Scientist: The target is the lipocalin-like domain-containing protein from Chitinibacter: MNSNPFIGAWQLVSGEIAEPGEAIKPYNMNELQSRKVISAQSFSFVTLLRGAFYSAASGGYRFDQTSYTETPALASWGEMNGAEFTFTYRIAGDEWHNERFNAAGERVEYEIWRRVSA

The starting antibody Fv, numbered sequentially along its heavy (H:) and light (L:) chains, is: VH: QVHLEESGGGLVKPGGSLRLSCVASGFTFRSYEMSWIRQAPGKGLEWLSYIDFSGSSTSNADSMKGRFTISRDNARSSLYLQVHSLRVEDTAVYYCARGGNALVPDPHYFQHWGQGTLVTVSS VL: QSALTQPPSASGTPGQRVTISCSGSSSSGRIANLHWYQQLPGTAPKLLIYSNNERPSGVPDRFSGSRSGTSASLAISGLRSEDEADYYCAALDIVTLLWVFGTGTKVTVL

Predicted starting complex, target first:
């Protein structure tokens, strides 16, 4: 019955990010912590950096065989206006890999999440 | 495209005050440390002040302590410098500059700069 | 207190190699990685070299940086007229946690 592999709690294990025109760089995981909780209809996450609040959001999501899209309804960084954040994903066991690409086909974001007990 | 735009410069008398602003676009402002740097006419670059990603940690060059207050508004992607008790030697172009990305371990250079705003202090 | 000292000027003819030094004035262990900025006349500074010897995208490979101890060097090979600018080294002073810019070097193309 349940074909939704995203439901559950996830901890950020690693990631990389690039701003436009800049080299991709790995996160400093010694200082960054993030938890994502996914229900059947909703996502939420909280991210701390150096023990201080960095960001949080919640909203709806959808997925197909290769893509996972979040649509925040609430976000700490301001305007949502129907914005969507689409990743190419794969889930293998307890690991969820998300990648995001710019219009030129370059990877600008890569995250690895690991499933955790709620 | 990353863009930083300063404003709020102008002519002011000694002892006066100004509030400089810097509006950022084209990048995730809340992730970045920010600085103000100035350059007096015919002189070199002088770093003035730093603010971390959250706005909770700041530092100022020793010569500026007590007169300059840096702040930021992450929701508006804006950086500010409040400057008090201005002196003739504060005449300079004031630049905002994007520092390190706090999410990554690459902390200590200024890759993007605004075009600057001129502050002239004269009697 | 750390200071970064550069020669006030350097010059060369087109095609030559010009080298600019940057040296610490107090303690060899106080300065983190060194960075270099180019400032063309009438413009804002531009990052030229970061982390001692890395080039950001868009910077030609004729610009190179090196570092030994508290001394660093920017080299411009194949000098061109558009390289006429002021050049600044910079670093974080890890004892005071304050940024330090070098005194600046004006490069003239003869």
């Amino acid at each position: 019955m349940n074909s939704n592999p995203f439901i559950g709690a996830w901890q950020l294990v690693s990631g990389e990010i690039a701003e436009p025109g800049e080299a991709i760089k790995p996160y400093n995981m010694n200082e960054l912590q993030s938890r994502k909780v996914i229900s059947a209809q909703s996502f939420s996450f909280v991210t701390l950096l150096r023990g201080a609040f960095y960001s949080a959001a919640s909203g709806g999501y959808r997925f197909d065989q290769t893509s996972y899209t979040e649509t925040p309804a609430l976000a700490s960084w301001g305007e949502m206006n129907g914005a969507e954040f689409t990743f190419t994903y794969r889930i293998a066991g307890d690991e969820w890999h998300n990648e995001r690409f710019n219009a030129a086909g370059e990877r600008v974001e890569y995250e690895i999440w690991r499933r955790v007990s709620a | 495209q990353v863009h930083l735009e300063e404003s709020g410069g102008g002519l002011v008398k000694p002892g006066g005050s100004l509030r400089l602003s810097c509006v950022a676009s084209g990048f995730t402002f809340r992730s970045y440390e920010m600085s103000w740097i100035r350059q007096a006419p015919g002189k070199g670059l002088e770093w003035l002040s730093y603010i971390d990603f959250s706005g909770s940690s700041t530092s100022n060059a020793d010569s500026m302590k007590g007169r300059f207050t840096i702040s930021r508004d992450n929701a508006r992607s804006s950086l500010y410098l409040q400057v008090h008790s201005l002196r003739v030697e504060d005449t300079a172009v004031y630049y905002c500059a994007r520092g390190g990305n706090a999410l990554v371990p690459d902390p200590h250079y200024f890759q993007h700069w605004g075009q600057g705003t001129l502050v002239t202090v004269s009697s | 207190q750390s200071a970064l000292t550069q020669p006030p000027s350097a010059s060369g003819t087109p095609g030559q190699r010009v080298t600019i030094s940057c040296s610490g004035s107090s303690s060899s262990g106080r300065i983190a990685n060194l960075h270099w900025y180019q400032q063309l006349p009438g413009t804002a500074p531009k990052l030229l070299i970061y982390s001692n010897n890395e080039r950001p995208s868009g910077v030609p490979d004729r610009f190179s940086g090196s570092r030994s101890g508290t001394s660093a060097s920017l080299a411009i090979s194949g000098l061109r007229s558009e390289d006429e600018a002021d050049y600044y080294c910079a670093a974080l002073d890890i004892v005071t946690l304050l940024w330090v810019f070098g005194t600046g070097t004006k490069v003239t193309v003869l």

Colleague: Every structure and binding outcome here comes from prediction, and nothing is measured.

Scientist: What does H:F53→A do?

Colleague: It is predicted to be damaging. In the baseline, this CDR-H2 ring rests against the target's L49 and Y54. Alanine probably leaves that hydrophobic patch uncovered, and the mutant has no reliable pose.

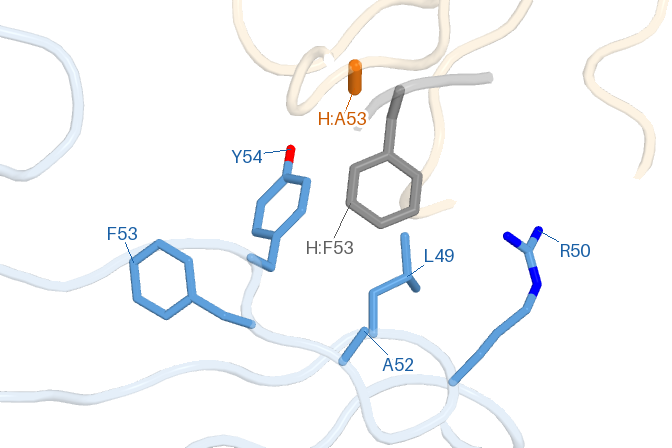
H:F53→A near target L49 and Y54, with the old side chain gray, the new one orange and target residues blue. Throughout, dashed lines are the polar contacts of just the one model drawn; the description keeps to bonds found in a majority of the models.

Scientist: How about H:E33→R + H:V104→Y?

Colleague: The pair scores below the baseline. H:E33 in CDR-H1 forms a salt bridge with target R50, which arginine could repel. H:V104 in CDR-H3 lies along target K25, P26 and Y27, where tyrosine may be too bulky. The pose is uncertain, and either mutation could be responsible.

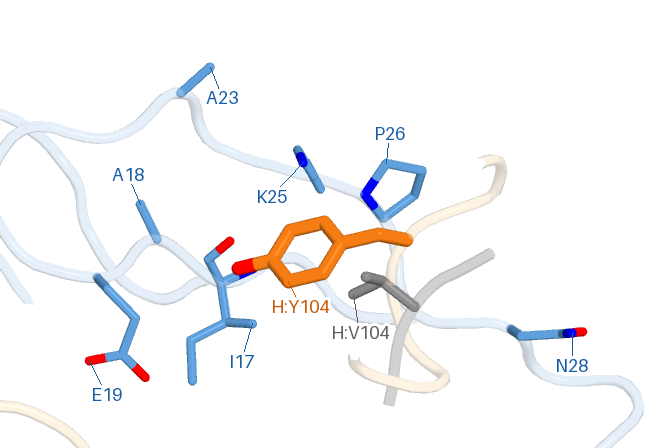
H:V104→Y laid onto the baseline pose, near target K25, P26 and N28.

Scientist: And H:D106→Y?

Colleague: That is predicted to diminish binding. This CDR-H3 aspartate touches target K25 and pairs with its charge. Tyrosine removes the charge and adds bulk, either of which might explain why no clear pose emerges.

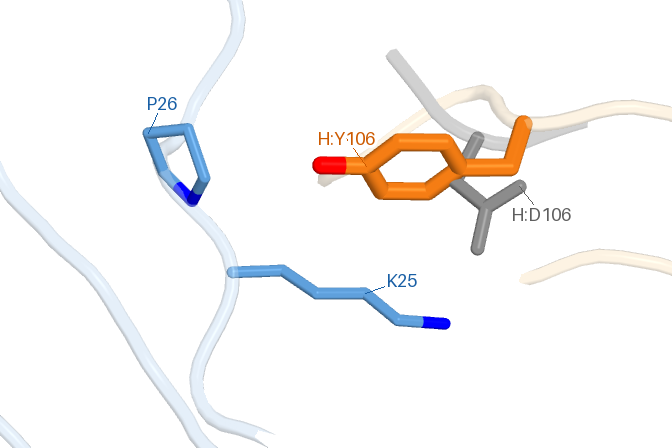
H:D106→Y beside target K25 and P26.

Scientist: What about H:R30→F + H:D106→Q?

Colleague: Together they are predicted to be tolerated, scoring about level, so the baseline stays. In CDR-H1, phenylalanine keeps the arginine's contacts with target Y54 and W77 and adds S55. Glutamine gives up the salt bridge and only grazes target E19, E22 and K25. H:R98 loses its salt bridge to E22, while H:N101 gains a hydrogen bond to E19 and H:Y109 gains one to E22. Gains and losses may cancel.

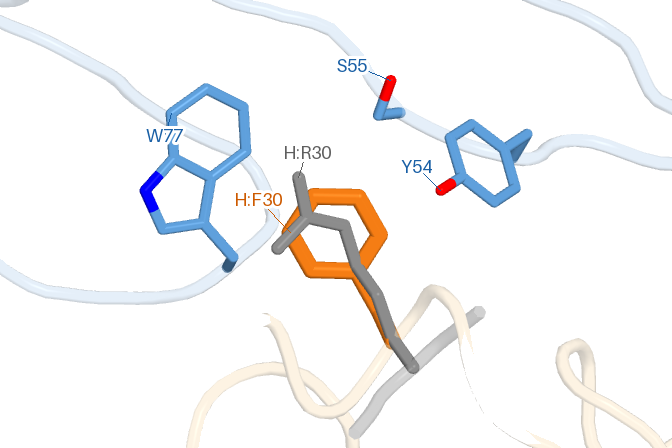
H:R30→F with target Y54, S55 and W77.

Scientist: How does H:F53→E fare?

Colleague: It scores below the baseline, with no dependable pose. A charged carboxylate is probably a poor substitute for a ring against target L49 and Y54.

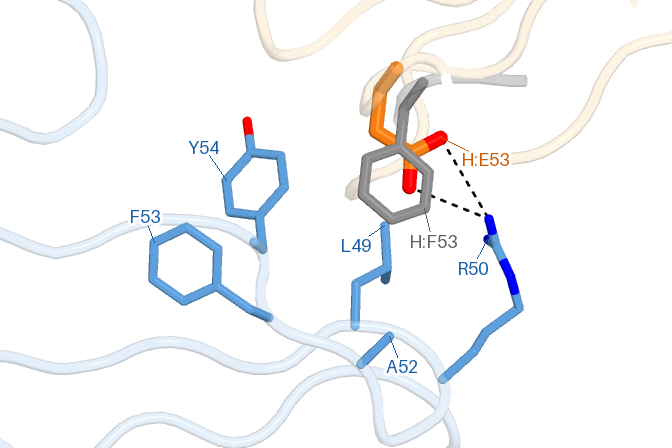
H:F53→E near target L49, R50 and Y54.

Scientist: What happens with H:A102→P + L:S57→Y?

Colleague: This mutant is predicted to be advantageous and becomes the baseline. In CDR-H3, alanine only brushes target L49 and R50, whereas proline sits against L49 and Y54 and may stiffen the loop. In CDR-L2, serine has no lasting contact, but tyrosine meets target G21 and makes a backbone-to-backbone hydrogen bond with it.

The pose also shifts. H:T28 reaches target W77, H:F53 reaches the target's own F53, and H:S31 gains a backbone hydrogen bond with Y54. Meanwhile H:R30 leaves Y54, H:V104 leaves Y27, and H:R98 loses E22. The credit can't be divided between the mutations.

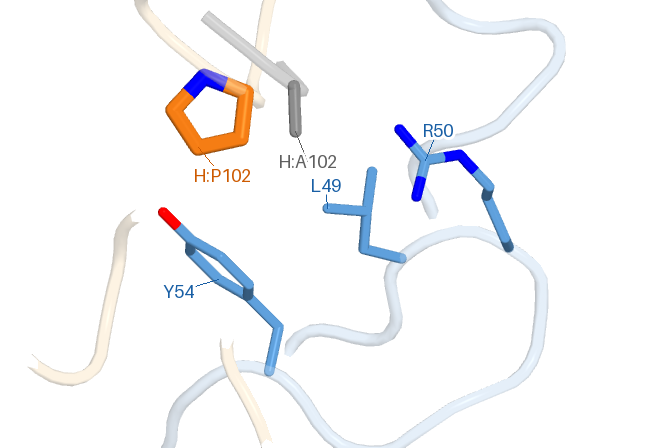
H:A102→P with target L49, R50 and Y54.

Scientist: From there, what does L:Y57→R do?

Colleague: It is predicted to diminish binding, and the pose becomes uncertain. Arginine could in principle make the same backbone bond to target G21, so the flat ring's fit against that glycine may be what matters.

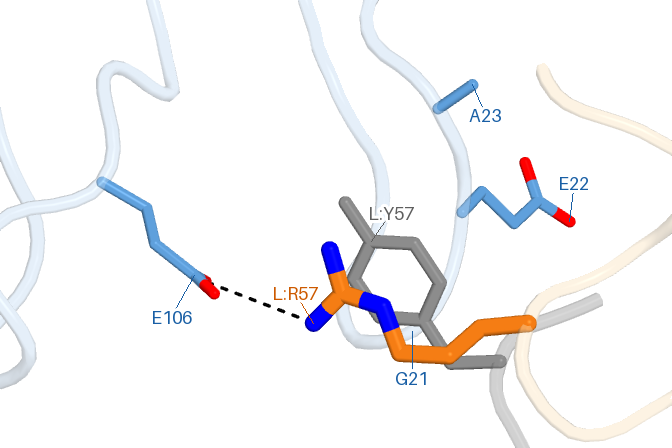
L:Y57→R near target G21, E22 and A23.

Scientist: And H:P102→A + H:Q111→E?

Colleague: They score far below the baseline, without a trustworthy pose. Alanine removes the proline ring that meets target L49 and Y54. H:Q111 in CDR-H3 hydrogen-bonds to target E22, and glutamate would put like charges together there. Both could contribute.

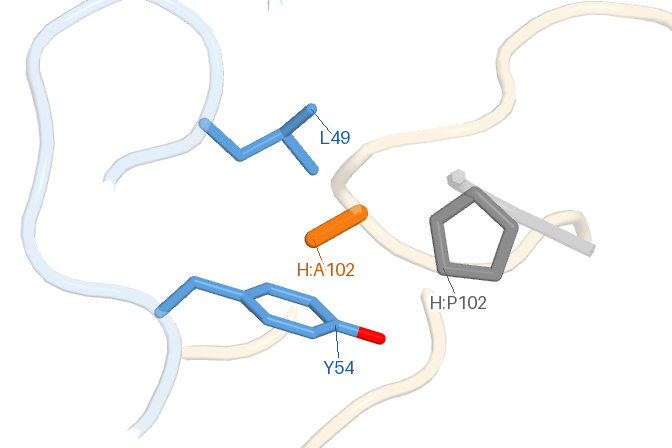
H:P102→A laid onto the baseline pose, with target L49 and Y54.

Scientist: How about H:N101→R + L:Y50→V?

Colleague: That combination is predicted to be very damaging. H:N101 in CDR-H3 lies against target E19, and the framework residue L:Y50 against E22. Arginine suits E19 in charge but may not fit, while valine may fall short of E22. No reliable pose is available to check either idea.

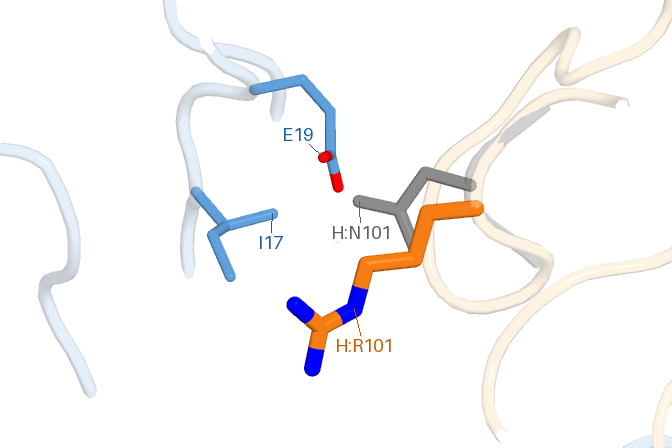
H:N101→R near target I17 and E19.

Scientist: What of H:R98→A + H:V104→S?

Colleague: Predicted binding is sharply diminished, and the pose is unresolved. In this baseline, H:R98 of CDR-H3 forms a salt bridge with target E19, and H:V104 touches K25. Alanine can't pair with a charge and serine offers less nonpolar surface, but their effects can't be separated.

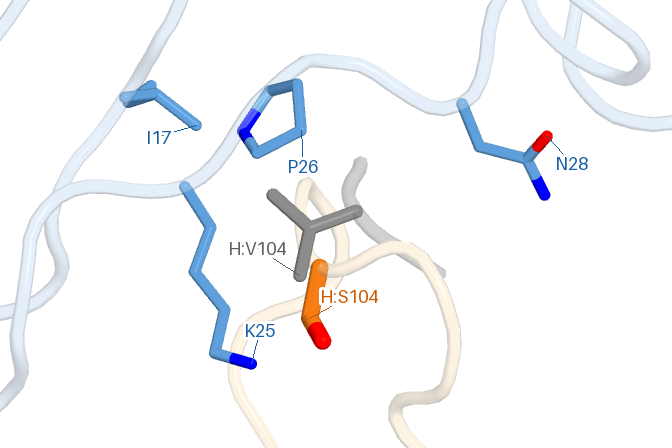
H:V104→S laid onto the baseline pose, near target K25 and P26.

Scientist: What does H:Y32→F do?

Colleague: It scores far below the baseline and yields no convincing pose. This CDR-H1 tyrosine both leans on target E19 and hydrogen-bonds to it. Phenylalanine lacks only the hydroxyl, which suggests that the bond is important.

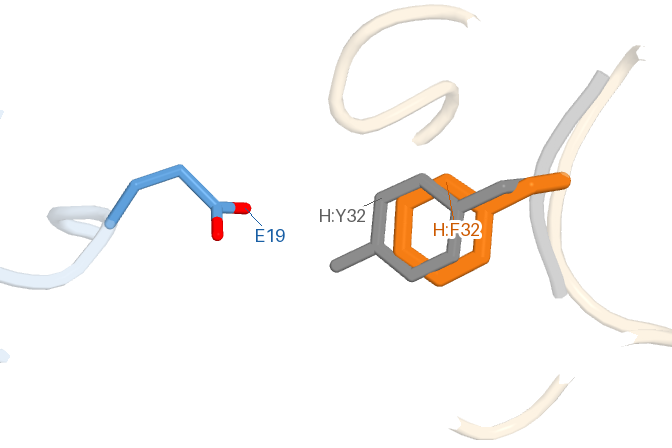
H:Y32→F beside target E19.

Scientist: And H:R30→F by itself?

Colleague: It is predicted to be damaging, with an uncertain pose. The arginine now touches target W77 and hydrogen-bonds to the backbone of S76, which a phenylalanine side chain can't do. The earlier tolerated mutant had a second mutation and a different baseline, so its result need not carry over.

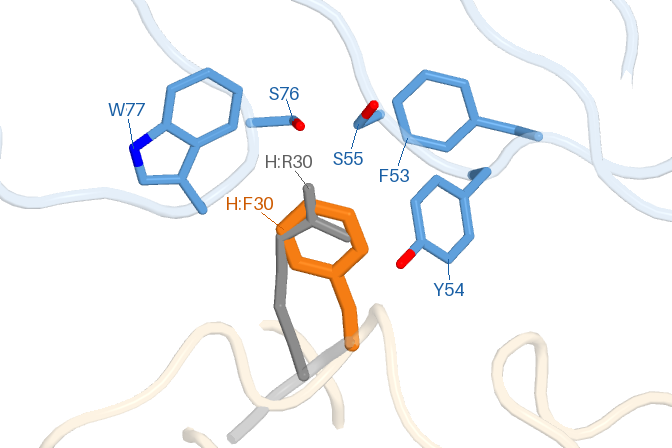
H:R30→F near target Y54, S76 and W77.

Scientist: How does H:F53→V fare?

Colleague: It is predicted to diminish binding greatly, and no firm pose emerges. Valine is hydrophobic but probably too short to span target L49, F53 and Y54 as the ring does. With alanine and glutamate also scoring lower, this site seems to want a large nonpolar surface.

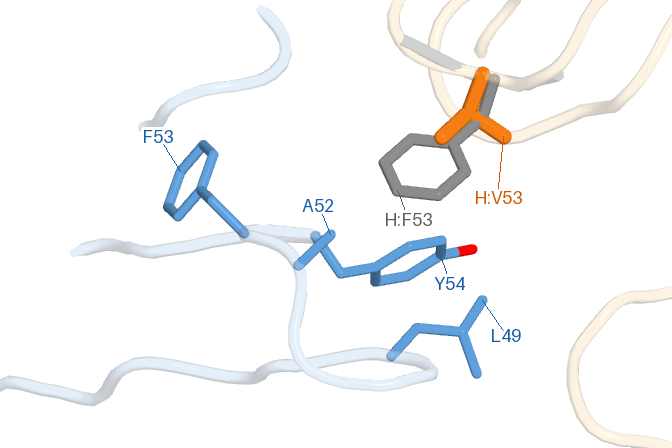
H:F53→V laid onto the baseline pose, with target L49, A52, F53 and Y54.

Scientist: What about H:E33→D?

Colleague: It scores above the baseline and is carried forward. In the current pose, glutamate no longer holds a steady target contact, while aspartate forms a salt bridge with R50. The charge is unchanged, so the shorter side chain probably positions it better.

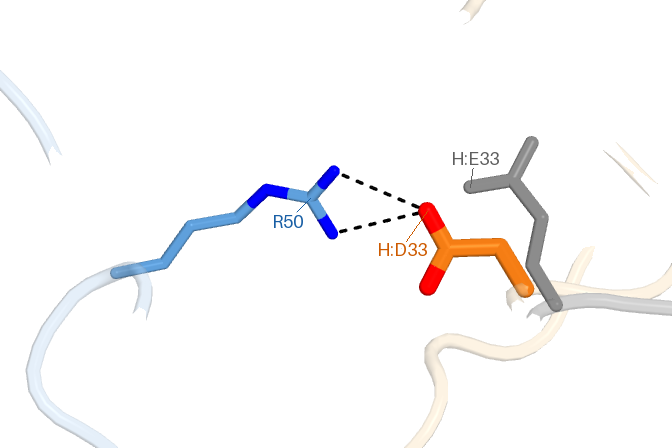
H:E33→D beside target R50.

Scientist: And H:P105→V?

Colleague: That is predicted to boost binding greatly, and it becomes the baseline. This CDR-H3 proline only touches target N28. Valine touches P26 as well, and adds a backbone hydrogen bond with K25 and a backbone-to-backbone one with P26. Unlike proline, it has an amide hydrogen to donate, which probably helps the loop pair with this stretch.

Nearby, H:L103 reaches target L49, H:V104 reaches P26, and H:D106 gains a backbone hydrogen bond with K25. The salt bridge between L:E54 and K25 is lost.

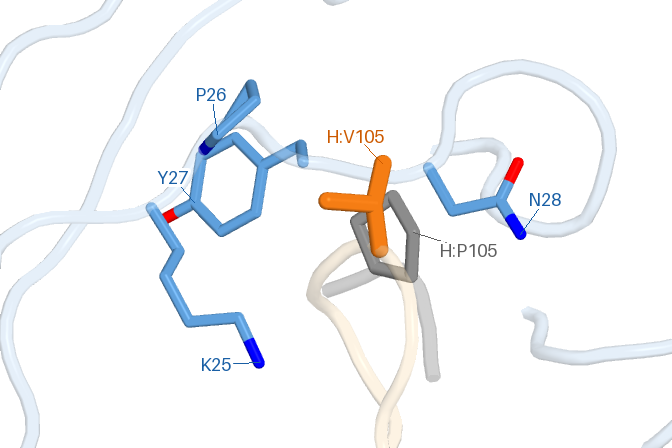
H:P105→V with target K25, P26, Y27 and N28.

Scientist: What happens with H:Q111→V + L:L92→V?

Colleague: The mutant is predicted to be advantageous, and both mutations are kept. H:V111 loses the glutamine's hydrogen bond and only skims target E22. Position L:92 in CDR-L3 has no stable target contact with either side chain. L:S51 gains a hydrogen bond to target K25, but the contacts don't clearly explain the improvement or assign it to either mutation.

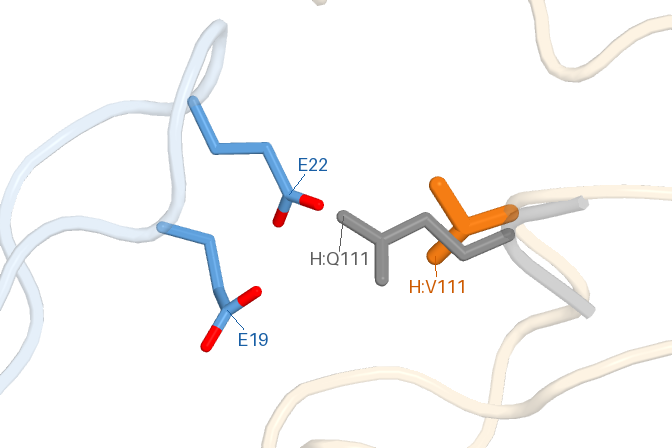
H:Q111→V near target E19 and E22.

Scientist: Which design is best overall?

Colleague: That last mutant, which scores far above the start and has a confidently predicted interface. It carries H:E33→D + H:A102→P + H:P105→V + H:Q111→V + L:S57→Y + L:L92→V.

Its sequence is: VH: QVHLEESGGGLVKPGGSLRLSCVASGFTFRSYDMSWIRQAPGKGLEWLSYIDFSGSSTSNADSMKGRFTISRDNARSSLYLQVHSLRVEDTAVYYCARGGNPLVVDPHYFVHWGQGTLVTVSS VL: QSALTQPPSASGTPGQRVTISCSGSSSSGRIANLHWYQQLPGTAPKLLIYSNNERPYGVPDRFSGSRSGTSASLAISGLRSEDEADYYCAAVDIVTLLWVFGTGTKVTVL

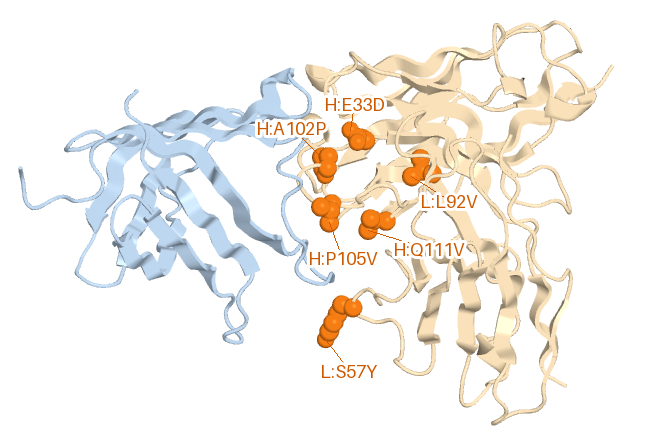
The final complex, with the target pale blue, the binder pale orange and side chains that differ from the start as orange spheres.

Scientist: So what does this target want from a binder?

Colleague: The predictions favor nonpolar cover for the target's L49 and Y54, supplied by an aromatic ring at H:53, proline at H:102 and leucine at H:103. They favor backbone pairing between CDR-H3 and the target's K25 to N28 loop, with valine rather than proline at H:105. Target R50 suits a short acid at H:33, and E19 suits the hydroxyl of H:Y32, alongside H:R98 and H:N101. On the light chain, tyrosines at L:57 and L:50 cover target G21 and E22.

They disfavor small or acidic residues at H:53, phenylalanine at H:32 or on its own at H:30, tyrosine at H:106 and arginine at L:57. Placing like charges against target R50 or E22 also looks unfavorable, though that evidence comes only from double mutants.